Target, an Apea-like HEPN domain-containing protein from Gammaproteobacteria: MRDESMTFSEQEGLRLSLIKFVDLDELVDKIKDYDESLLEYYRTNSVSFSGGITVNFESDEKELCFKHLAGRIYKTRNAIVHRKESEKTKYTPFRDDQKLVKEVPLIRFVAEQIIFSTSQLA

Starting binder, a nanobody numbered sequentially along its chain: QVQLVESGGGLVQPGGSLRLSCVDSRSIVGYLRLNWYRQAPGKERELVAALSITGYTKYADSVKGRFTISRDNAKNTVYLQMRDLKPEDTAVYYCNLGLSGLGPVTPWGQGTQVTVSS

The predicted pose of the binder on its target:
């Protein structure tokens, strides 16, 4: 029985899409090429304004890695959208902008892989 | 249920070359991440090469520059081209499916033996 079926269903859908279309090895290489320090940052830092959890890309638990990645991305996206709708002052510019900057390359590389992977399916 | 059949192994001298093949009778090879693993006597099975849907490749450090993974979707076949073979490459080689870096799918195929000896 789903207790929060709409929200859980969307995050689960993202997790399944990541598993299907995102190669974790490729994602890790892209993150390293951009800024090698980000892998450790994601492993040790949650996203304070969103509650997005840590992601350990070097773990052997690859299914858990996909779950955590989906959760981090989903919660961060929701915090941006819903904070503007429900709590005008909760997103603190400058401070949260600096934390959001750390999330942009992660989300970008994931999105690029999904777009490219789906374009290869015929 | 996917069944992958490996072939192309054999006995070869050090420095030689072999091309392994992996054929999928159900024609889904082009839609999945493909992996070559190997298992030497007394050792654990290890990932040797992987090819993603996007064409991204990954190789074990011990084979980089010598091995090349590729696919031919029209033939539902994945290849592992091995050059400059060394005695340490002696193993049974297996191809296997995986999603996006997830572990191998069971059951394993029979594999193809590669033996490198002088």
């Amino acid at each position: 029985m789903r207790d929060e079926s709409m929200t859980f269903s969307e995050q689960e859908g993202l997790r399944l899409s990541l598993i299907k279309f995102v190669d974790l090895d490729e994602l890790v290489d892209k993150i390293k090429d951009y800024d090698e320090s980000l892998l450790e940052y994601y492993r040790t830092n949650s996203v304070s304004f969103s509650g997005g959890i840590t992601v350990n890309f070097e773990s052997d638990e690859k299914e858990l890695c996909f779950k955590h990645l989906a959760g981090r991305i989903y919660k961060t996206r929701n915090a941006i959208v819903h904070r503007k709708e429900s709590e005008k002052t909760k997103y603190t510019p400058f401070r949260d902008d600096q934390k959001l900057v750390k999330e942009v390359p992660l989300i970008r590389f994931v999105a690029e892989q999904i777009i490219f992977s789906t374009s290869q399916l015929a | 249920q996917v069944q992958l059949v490996e072939s192309g192994g054999g006995l070869v001298q050090p420095g030689g070359s072999l091309r392994l093949s992996c054929v999928d009778s159900r024609s889904i090879v082009g839609y999945l991440r493909l992996n070559w693993y190997r298992q030497a006597p007394g050792k654990e099975r290890e990932l040797v090469a992987a090819l993603s849907i996007t064409g991204y490749t990954k190789y074990a450090d011990s084979v980089k520059g010598r091995f090349t993974i590729s696919r031919d979707n029209a033939k539902n076949t994945v290849y592992l081209q091995m050059r400059d073979l060394k005695p340490e490459d002696t193993a049974v080689y297996y191809c296997n499916l995986g999603l996006s870096g997830l572990g191998p799918v069971t059951p394993w195929g029979q594999g193809t033996q590669v033996t490198v000896s002088s």

The site centred on the target's Val22–Asp23 loop and its flanking helices, which presented Ile19 on one side and the acidic Asp25, Glu26 and Asp29 on the other. Helical residues Lys62, Glu63, Phe66 and Phe116 to Leu121 bordered it. All structures and binding outcomes here were computed, not measured. Each variant was made from the best design so far, termed the template. Mutations always refer to the binder, and the residues they contact to the target.

The first variant combined Ser52Ala in CDR2 with Ser100Pro in CDR3. Ser52 had rested against Asp23, while Ser100 had hydrogen-bonded to the backbone of Ile19, Val22 and Leu24 and touched Phe66. Against the template, the variant lost on predicted affinity. No reliable binding arrangement emerged. Proline lacks both a hydroxyl and a backbone NH, which may have disrupted those bonds, although Ser52Ala could also have contributed.

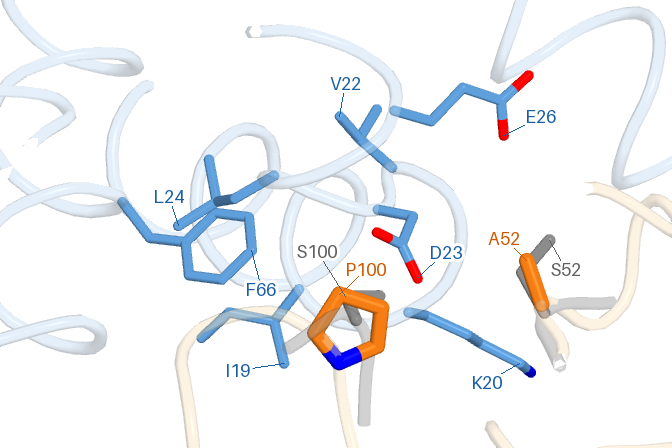
Ser52Ala and Ser100Pro overlaid on the earlier pose near Ile19, Asp23 and Leu24, with old side chains gray, new ones orange and target residues blue. Here and below, any dashes link polar atoms that lie close in one sampled model; only those that persist from model to model count as bonds in the text.

Gly101Asn replaced a CDR3 glycine that only grazed Asp23, Asp25 and Lys62. Predicted binding was stronger, and the variant became the template. Asn101 packed against Phe66, probably filling space that glycine left empty. The binder's Leu32, Ile53 and Leu102 gained contacts with Lys20, Gln120 and Ile19, respectively, while Tyr31 left Leu121 and Ser100 lost its bonds to Ile19 and Val22.

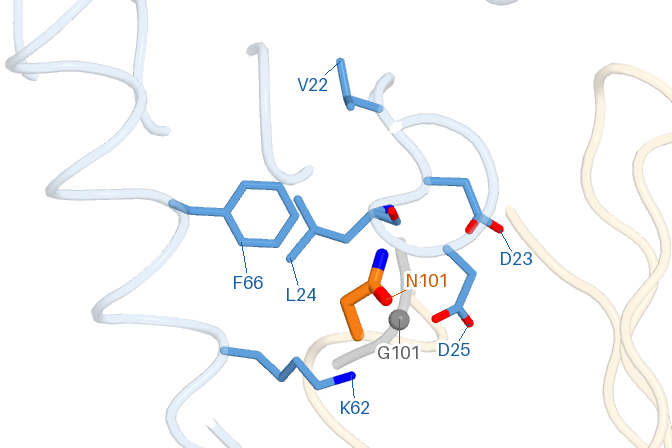
Gly101Asn beside Asp23, Asp25, Lys62 and Phe66.

Leu32Phe, in CDR1, was paired with Thr54Ser, in CDR2. Leu32 had touched Lys20, and Thr54 had bonded to Glu26 and packed against Phe116. The variant's computed affinity was lower than the template's. Ser54 kept threonine's contacts, but Phe32 found no stable partner and Asn101 left Phe66, suggesting that the ring fitted poorly, though neither mutation was tested alone.

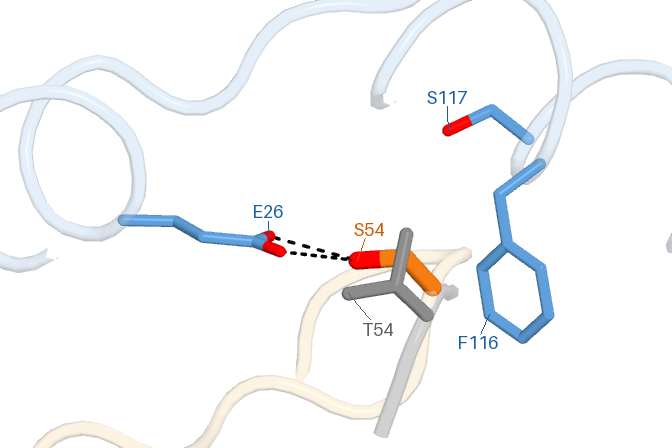
Thr54Ser near Glu26, Phe116 and Ser117.

Ser100Gly and Asn101Gly removed adjacent CDR3 side chains, of which the serine now lacked a lasting contact and the asparagine lay against Phe66. Predicted affinity was lowered. Gly100 formed a backbone hydrogen bond with Ile19, but Gly101 merely brushed the target. Lost packing and a more flexible loop were plausible causes.

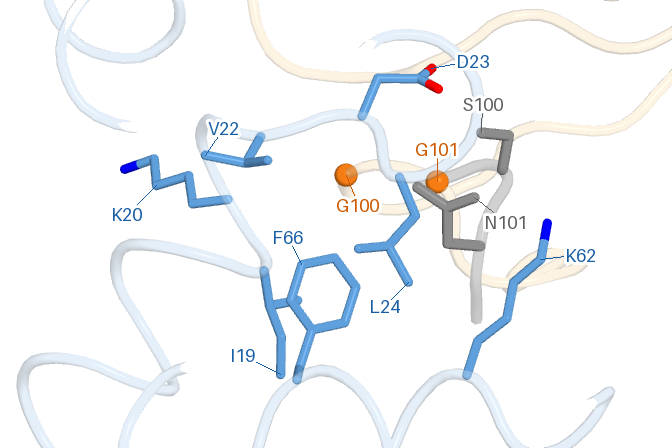
Ser100Gly and Asn101Gly near Ile19, Val22 and Phe66.

Tyr56His and Leu99Val came next. Tyr56, in CDR2, had lain across Asp25, Glu26 and Asp29 and bonded to Asp29, whereas Leu99, in CDR3, scarcely reached Lys20. The pair was predicted to be detrimental to binding. Val99 remained peripheral, and His56 kept the Asp29 bond but lost Asp25, perhaps because its smaller ring covered less of the helix.

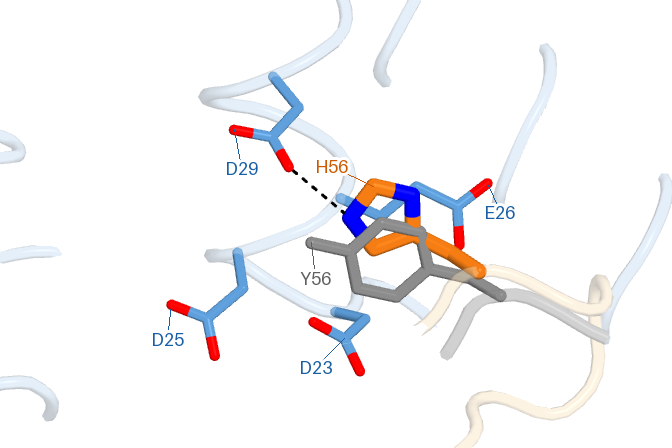
Tyr56His beside Asp25, Glu26 and Asp29.

Ser52Thr and Ile53Val altered CDR2, where Ser52 met Asp23 and Ile53 met Ser117, Gln120 and Leu121. The modelled complex seemed more tightly bound, and both mutations were carried forward. Thr52 retained Asp23 and added a hydrogen bond to Glu26, while Val53 gave up Leu121 and Leu32 left Lys20. Threonine's branched side chain may have positioned the hydroxyl better, but its contribution was not isolated.

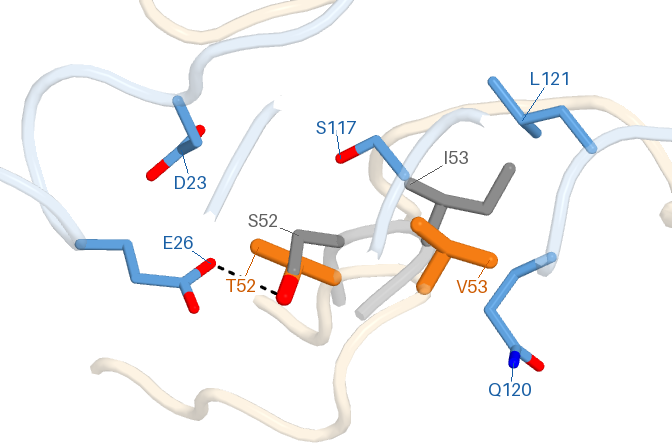
Ser52Thr and Ile53Val with Asp23, Glu26, Ser117, Gln120 and Leu121.

Val29Ile changed a CDR1 residue without persistent contacts, and the accompanying Ser100Asn replaced a serine now bonded to Asp23. The variant lost heavily on predicted affinity. Ile29 remained unengaged, Asn100 bonded to the Ile19 backbone, and the binder shifted, breaking the backbone bonds from Tyr56 to Asp25 and from Asn101 to Val22. The larger residue at 100 may have displaced its neighbour.

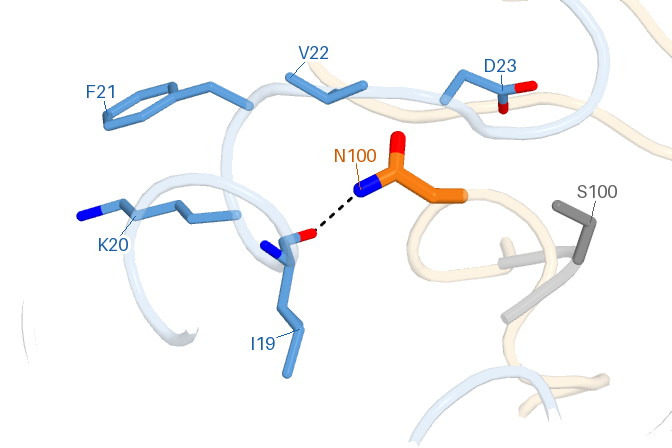
Ser100Asn near Ile19, Val22 and Asp23, with the old binder overlaid on the new pose.

Ser100Asn was also combined with Leu32Tyr, at a point when Ser100 bonded to Asp23 and Leu32 packed against Phe21. Computed binding was much weaker. Tyr32 held no contact, and Asn100 touched Asp23 without bonding. Again Asn101 lost Val22 and Val53 lost Gln120, which cast suspicion on the shared mutation.

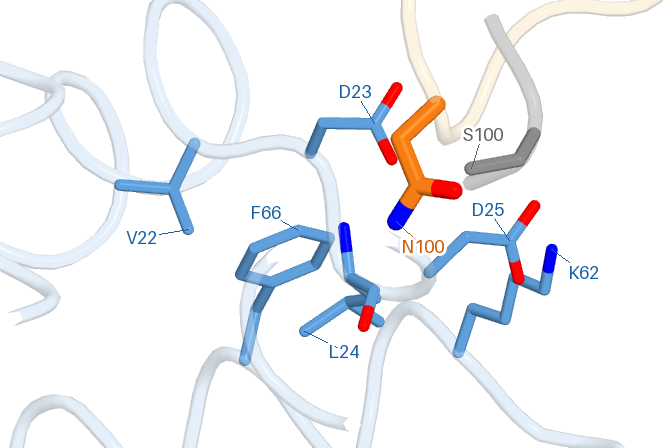
Ser100Asn near Val22, Asp23 and Leu24.

Leu32Pro and Asn101Pro replaced the leucine on Phe21 and the asparagine that engaged Phe66 and the Val22 backbone. Predicted affinity was lower than for the template. Pro32 only skimmed Lys20, and Pro101 kept Phe66 but could donate no hydrogen bond, suggesting that packing alone was insufficient there.

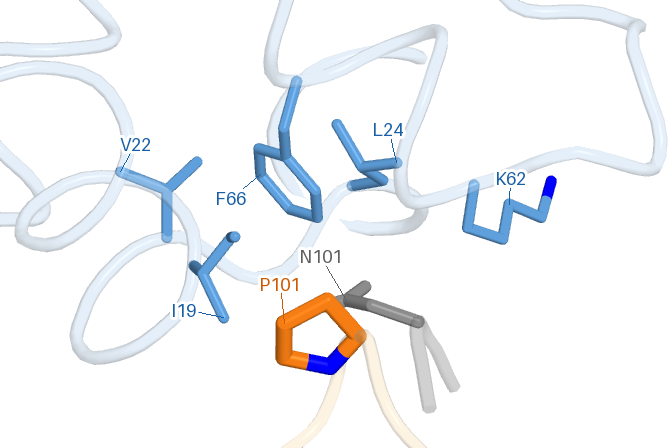
Asn101Pro near Val22, Leu24 and Phe66.

Tyr56Ile removed the ring spanning Asp25, Glu26 and Asp29, and with it the hydroxyl. Predicted affinity was sharply lowered, and the binder could not be placed with confidence. A branched aliphatic side chain presumably offered these carboxylates neither a flat face nor a hydrogen-bond donor.

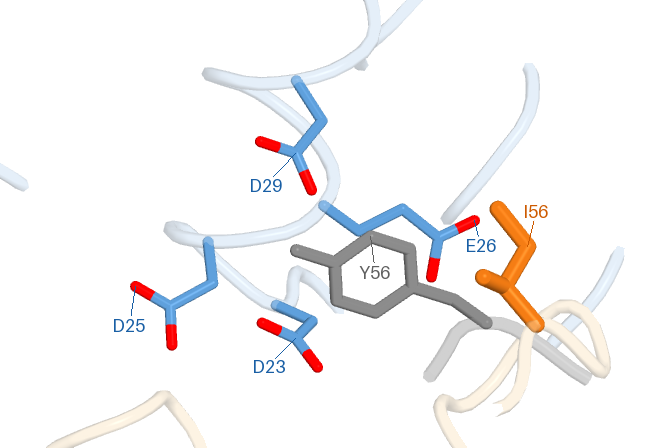
Tyr56Ile beside Asp25, Glu26 and Asp29.

Arg33Leu replaced the CDR1 arginine that formed salt bridges with Asp23 and Asp25. It was predicted to be strongly detrimental, leaving no dependable model of the complex. Leucine could not compensate the aspartates' charge, so the salt bridges appeared to be an anchor.

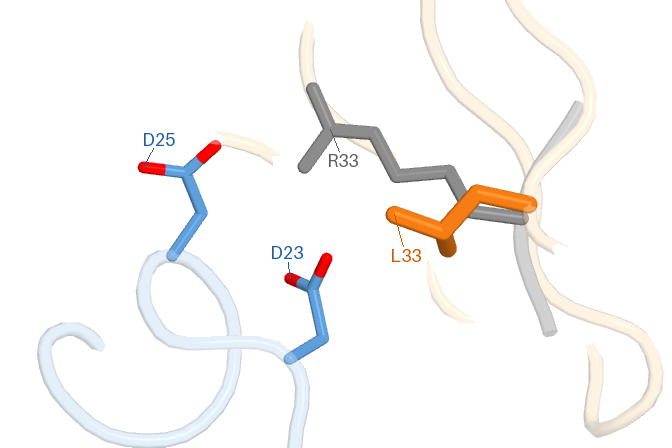
Arg33Leu overlaid on the earlier pose beside Asp23 and Asp25.

Gly98Gln and Val105Pro affected CDR3 residues with no sustained target contact. The modelled complex seemed far more tightly bound, and the variant became the template. Neither new residue engaged the target, yet Ser100 now packed against Ile19 and Asn101 gained bonds to the backbone of Leu18 and Ile19. Replacing glycine and introducing proline both restrict a backbone, so the pair may have held the loop in a suitable shape.

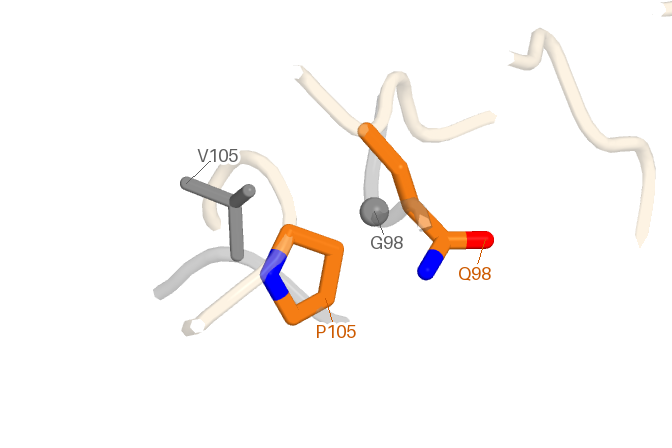
Gly98Gln and Val105Pro, with no target residue close enough to be drawn.

Leu102Asn made polar a CDR3 residue lying against Ile19, Lys62 and Glu63. The variant lost to the template on predicted affinity. Asn102 no longer touched Lys62, and Asn101 lost its bonds to Leu18 and Leu24. Leucine's fit against Ile19 and the aliphatic stems of the charged residues had probably steadied the loop.

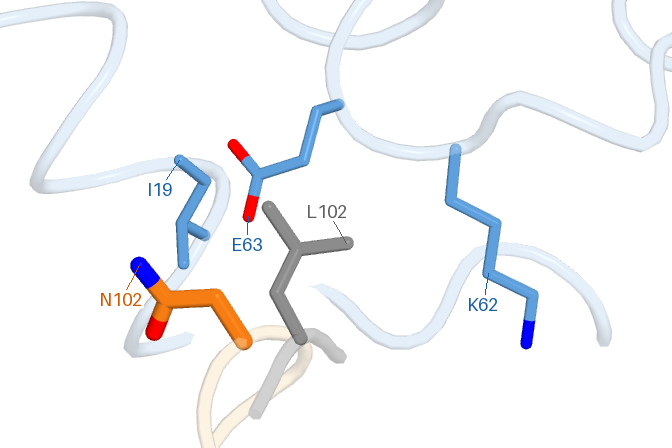
Leu102Asn among Ile19, Lys62 and Glu63.

Arg33Ser and Thr54Glu replaced the arginine bridging Asp23 and Asp25 and the threonine engaging Glu26 and Phe116. Predicted binding was much weaker, with no credible pose. Removing a positive charge and placing a negative one beside Glu26 could each have opposed binding to this acidic surface.

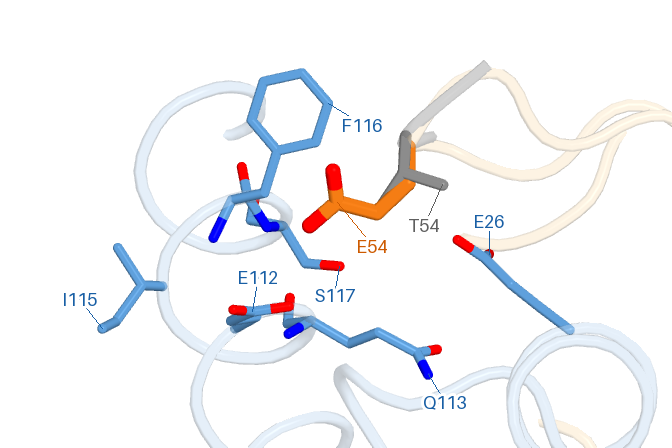
Thr54Glu overlaid on the earlier pose near Glu26, Glu112 and Phe116.

Leu99Tyr and Leu102Ser exchanged a leucine at the fringe of Lys20 and the one on Ile19, Lys62 and Glu63. Computed affinity was lower. Tyr99 packed against Lys20 and bonded to it through its own backbone, and Ser102 bonded to Glu63, but Asn101 again lost Leu18 and Leu24. The new bonds apparently did not repay the lost packing at 102.

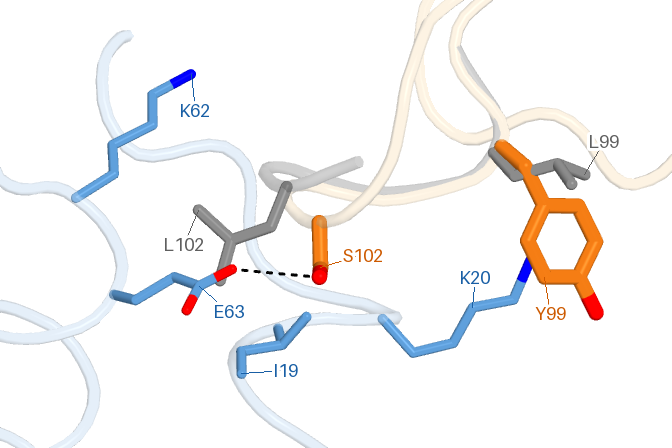
Leu99Tyr and Leu102Ser with Ile19, Lys20, Lys62 and Glu63.

Thr54Arg and Tyr56Lys put positive charges where threonine had met Glu26 and Phe116 and tyrosine had covered the acidic helix. Predicted affinity was greatly lowered, and the binder's placement was uncertain. Complementary charge on long, flexible side chains seemed a poor substitute for close fit.

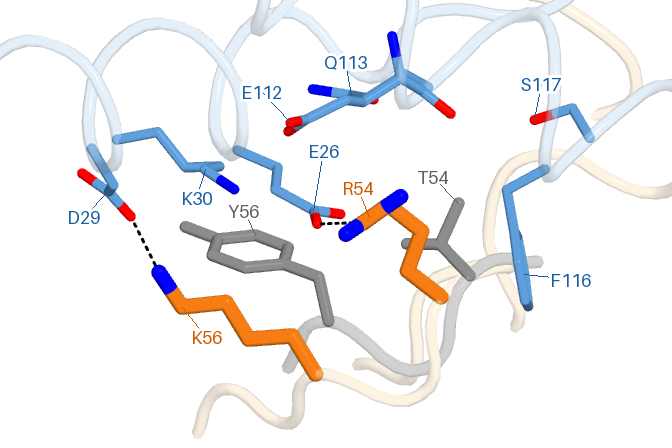
Thr54Arg and Tyr56Lys near Glu26, Asp29 and Phe116.

Lys58Asp reversed a CDR2 charge paired with Asp25, while Asn101Val replaced the residue bonded to the backbone of Leu18, Ile19, Val22 and Leu24. The combination was predicted to be highly detrimental and gave no trustworthy pose. Either repulsion from Asp25 or loss of the side-chain amide could have been responsible.

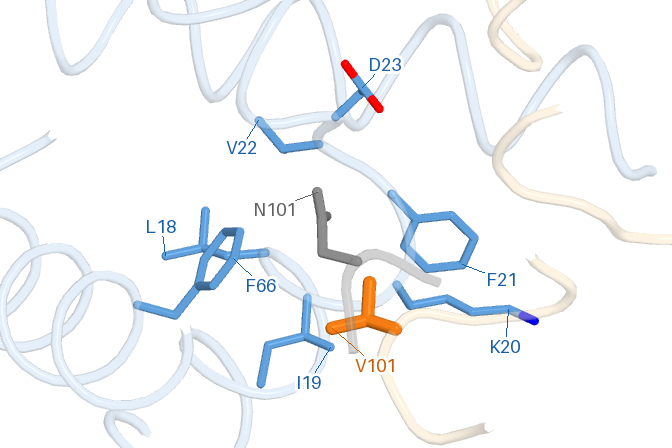
Asn101Val overlaid on the earlier pose near Leu18, Ile19, Val22 and Phe66.

Tyr56Arg and Ser100His replaced the tyrosine across Asp25, Glu26 and Asp29 and the serine against Ile19. The modelled complex seemed far more loosely bound. Arg56 left Asp25 and formed a salt bridge with Asp33, His100 touched Ile19 and Lys20, and Lys58 gained a salt bridge to Asp29. However, Thr52 lost Asp23 and Val53 its contact with Leu121, suggesting that the larger residues disturbed the surrounding fit.

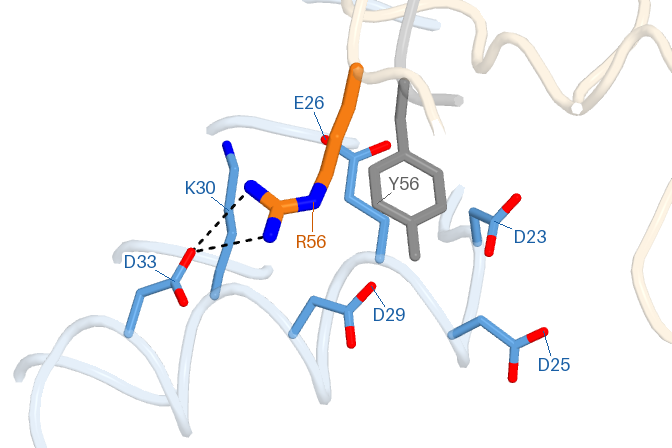
Tyr56Arg near Asp25, Glu26, Asp29 and Asp33.

Leu102Phe enlarged the residue packed against Ile19, Lys62 and Glu63. The variant lost on predicted affinity. Phe102 kept those partners and added Phe66, but Asn101 lost Leu18 and Val53 lost Leu121. All the replacements at 102 cost the Leu18 bond, implying that leucine's shape mattered as well as its hydrophobicity.

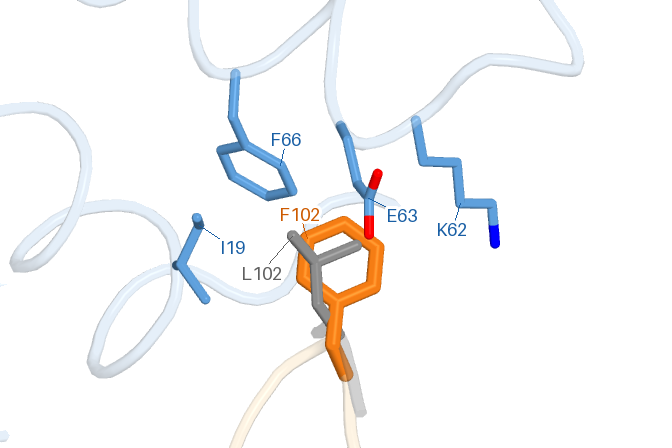
Leu102Phe among Ile19, Lys62, Glu63 and Phe66.

The best design carried Ser52Thr, Ile53Val, Gly98Gln, Gly101Asn and Val105Pro. It had a confidently modelled interface and was predicted to bind far better than the starting nanobody.

Final sequence: QVQLVESGGGLVQPGGSLRLSCVDSRSIVGYLRLNWYRQAPGKERELVAALTVTGYTKYADSVKGRFTISRDNAKNTVYLQMRDLKPEDTAVYYCNLQLSNLGPPTPWGQGTQVTVSS

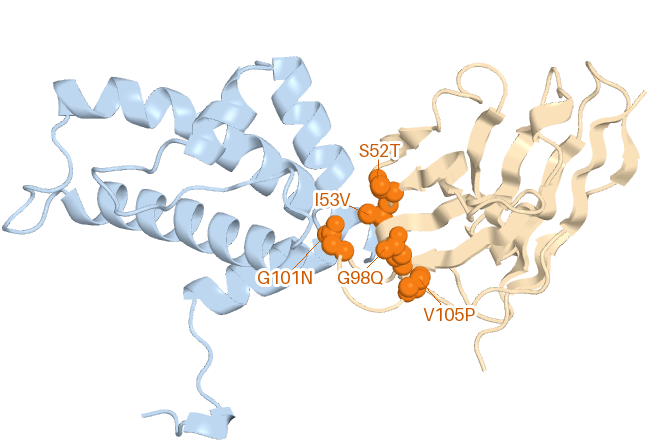
The final complex, with the target pale blue, the binder pale orange and side chains differing from the start as orange spheres.

Overall, the predictions favoured a binder that met the target's acidic patch with precisely placed partners: Arg33 for Asp23 and Asp25, Lys58 for Asp25, small hydroxyl-bearing residues at 52 and 54 for Glu26, and a tyrosine at 56 reaching Asp29. In CDR3 they favoured serine at 100, an asparagine at 101 to bond with the exposed backbone between Leu18 and Leu24, and leucine at 102 against Ile19, supported from outside the interface by Gln98 and Pro105 together. Leu32 and Val53 supplied hydrophobic packing at the edges. The predictions disfavoured losing Arg33 or Tyr56 and placing polar or aromatic residues at 102. On the weaker evidence of paired mutations, they also argued against rings at 32, bulk at 100, acidic residues facing the acidic patch, and long basic residues at 54 and 56.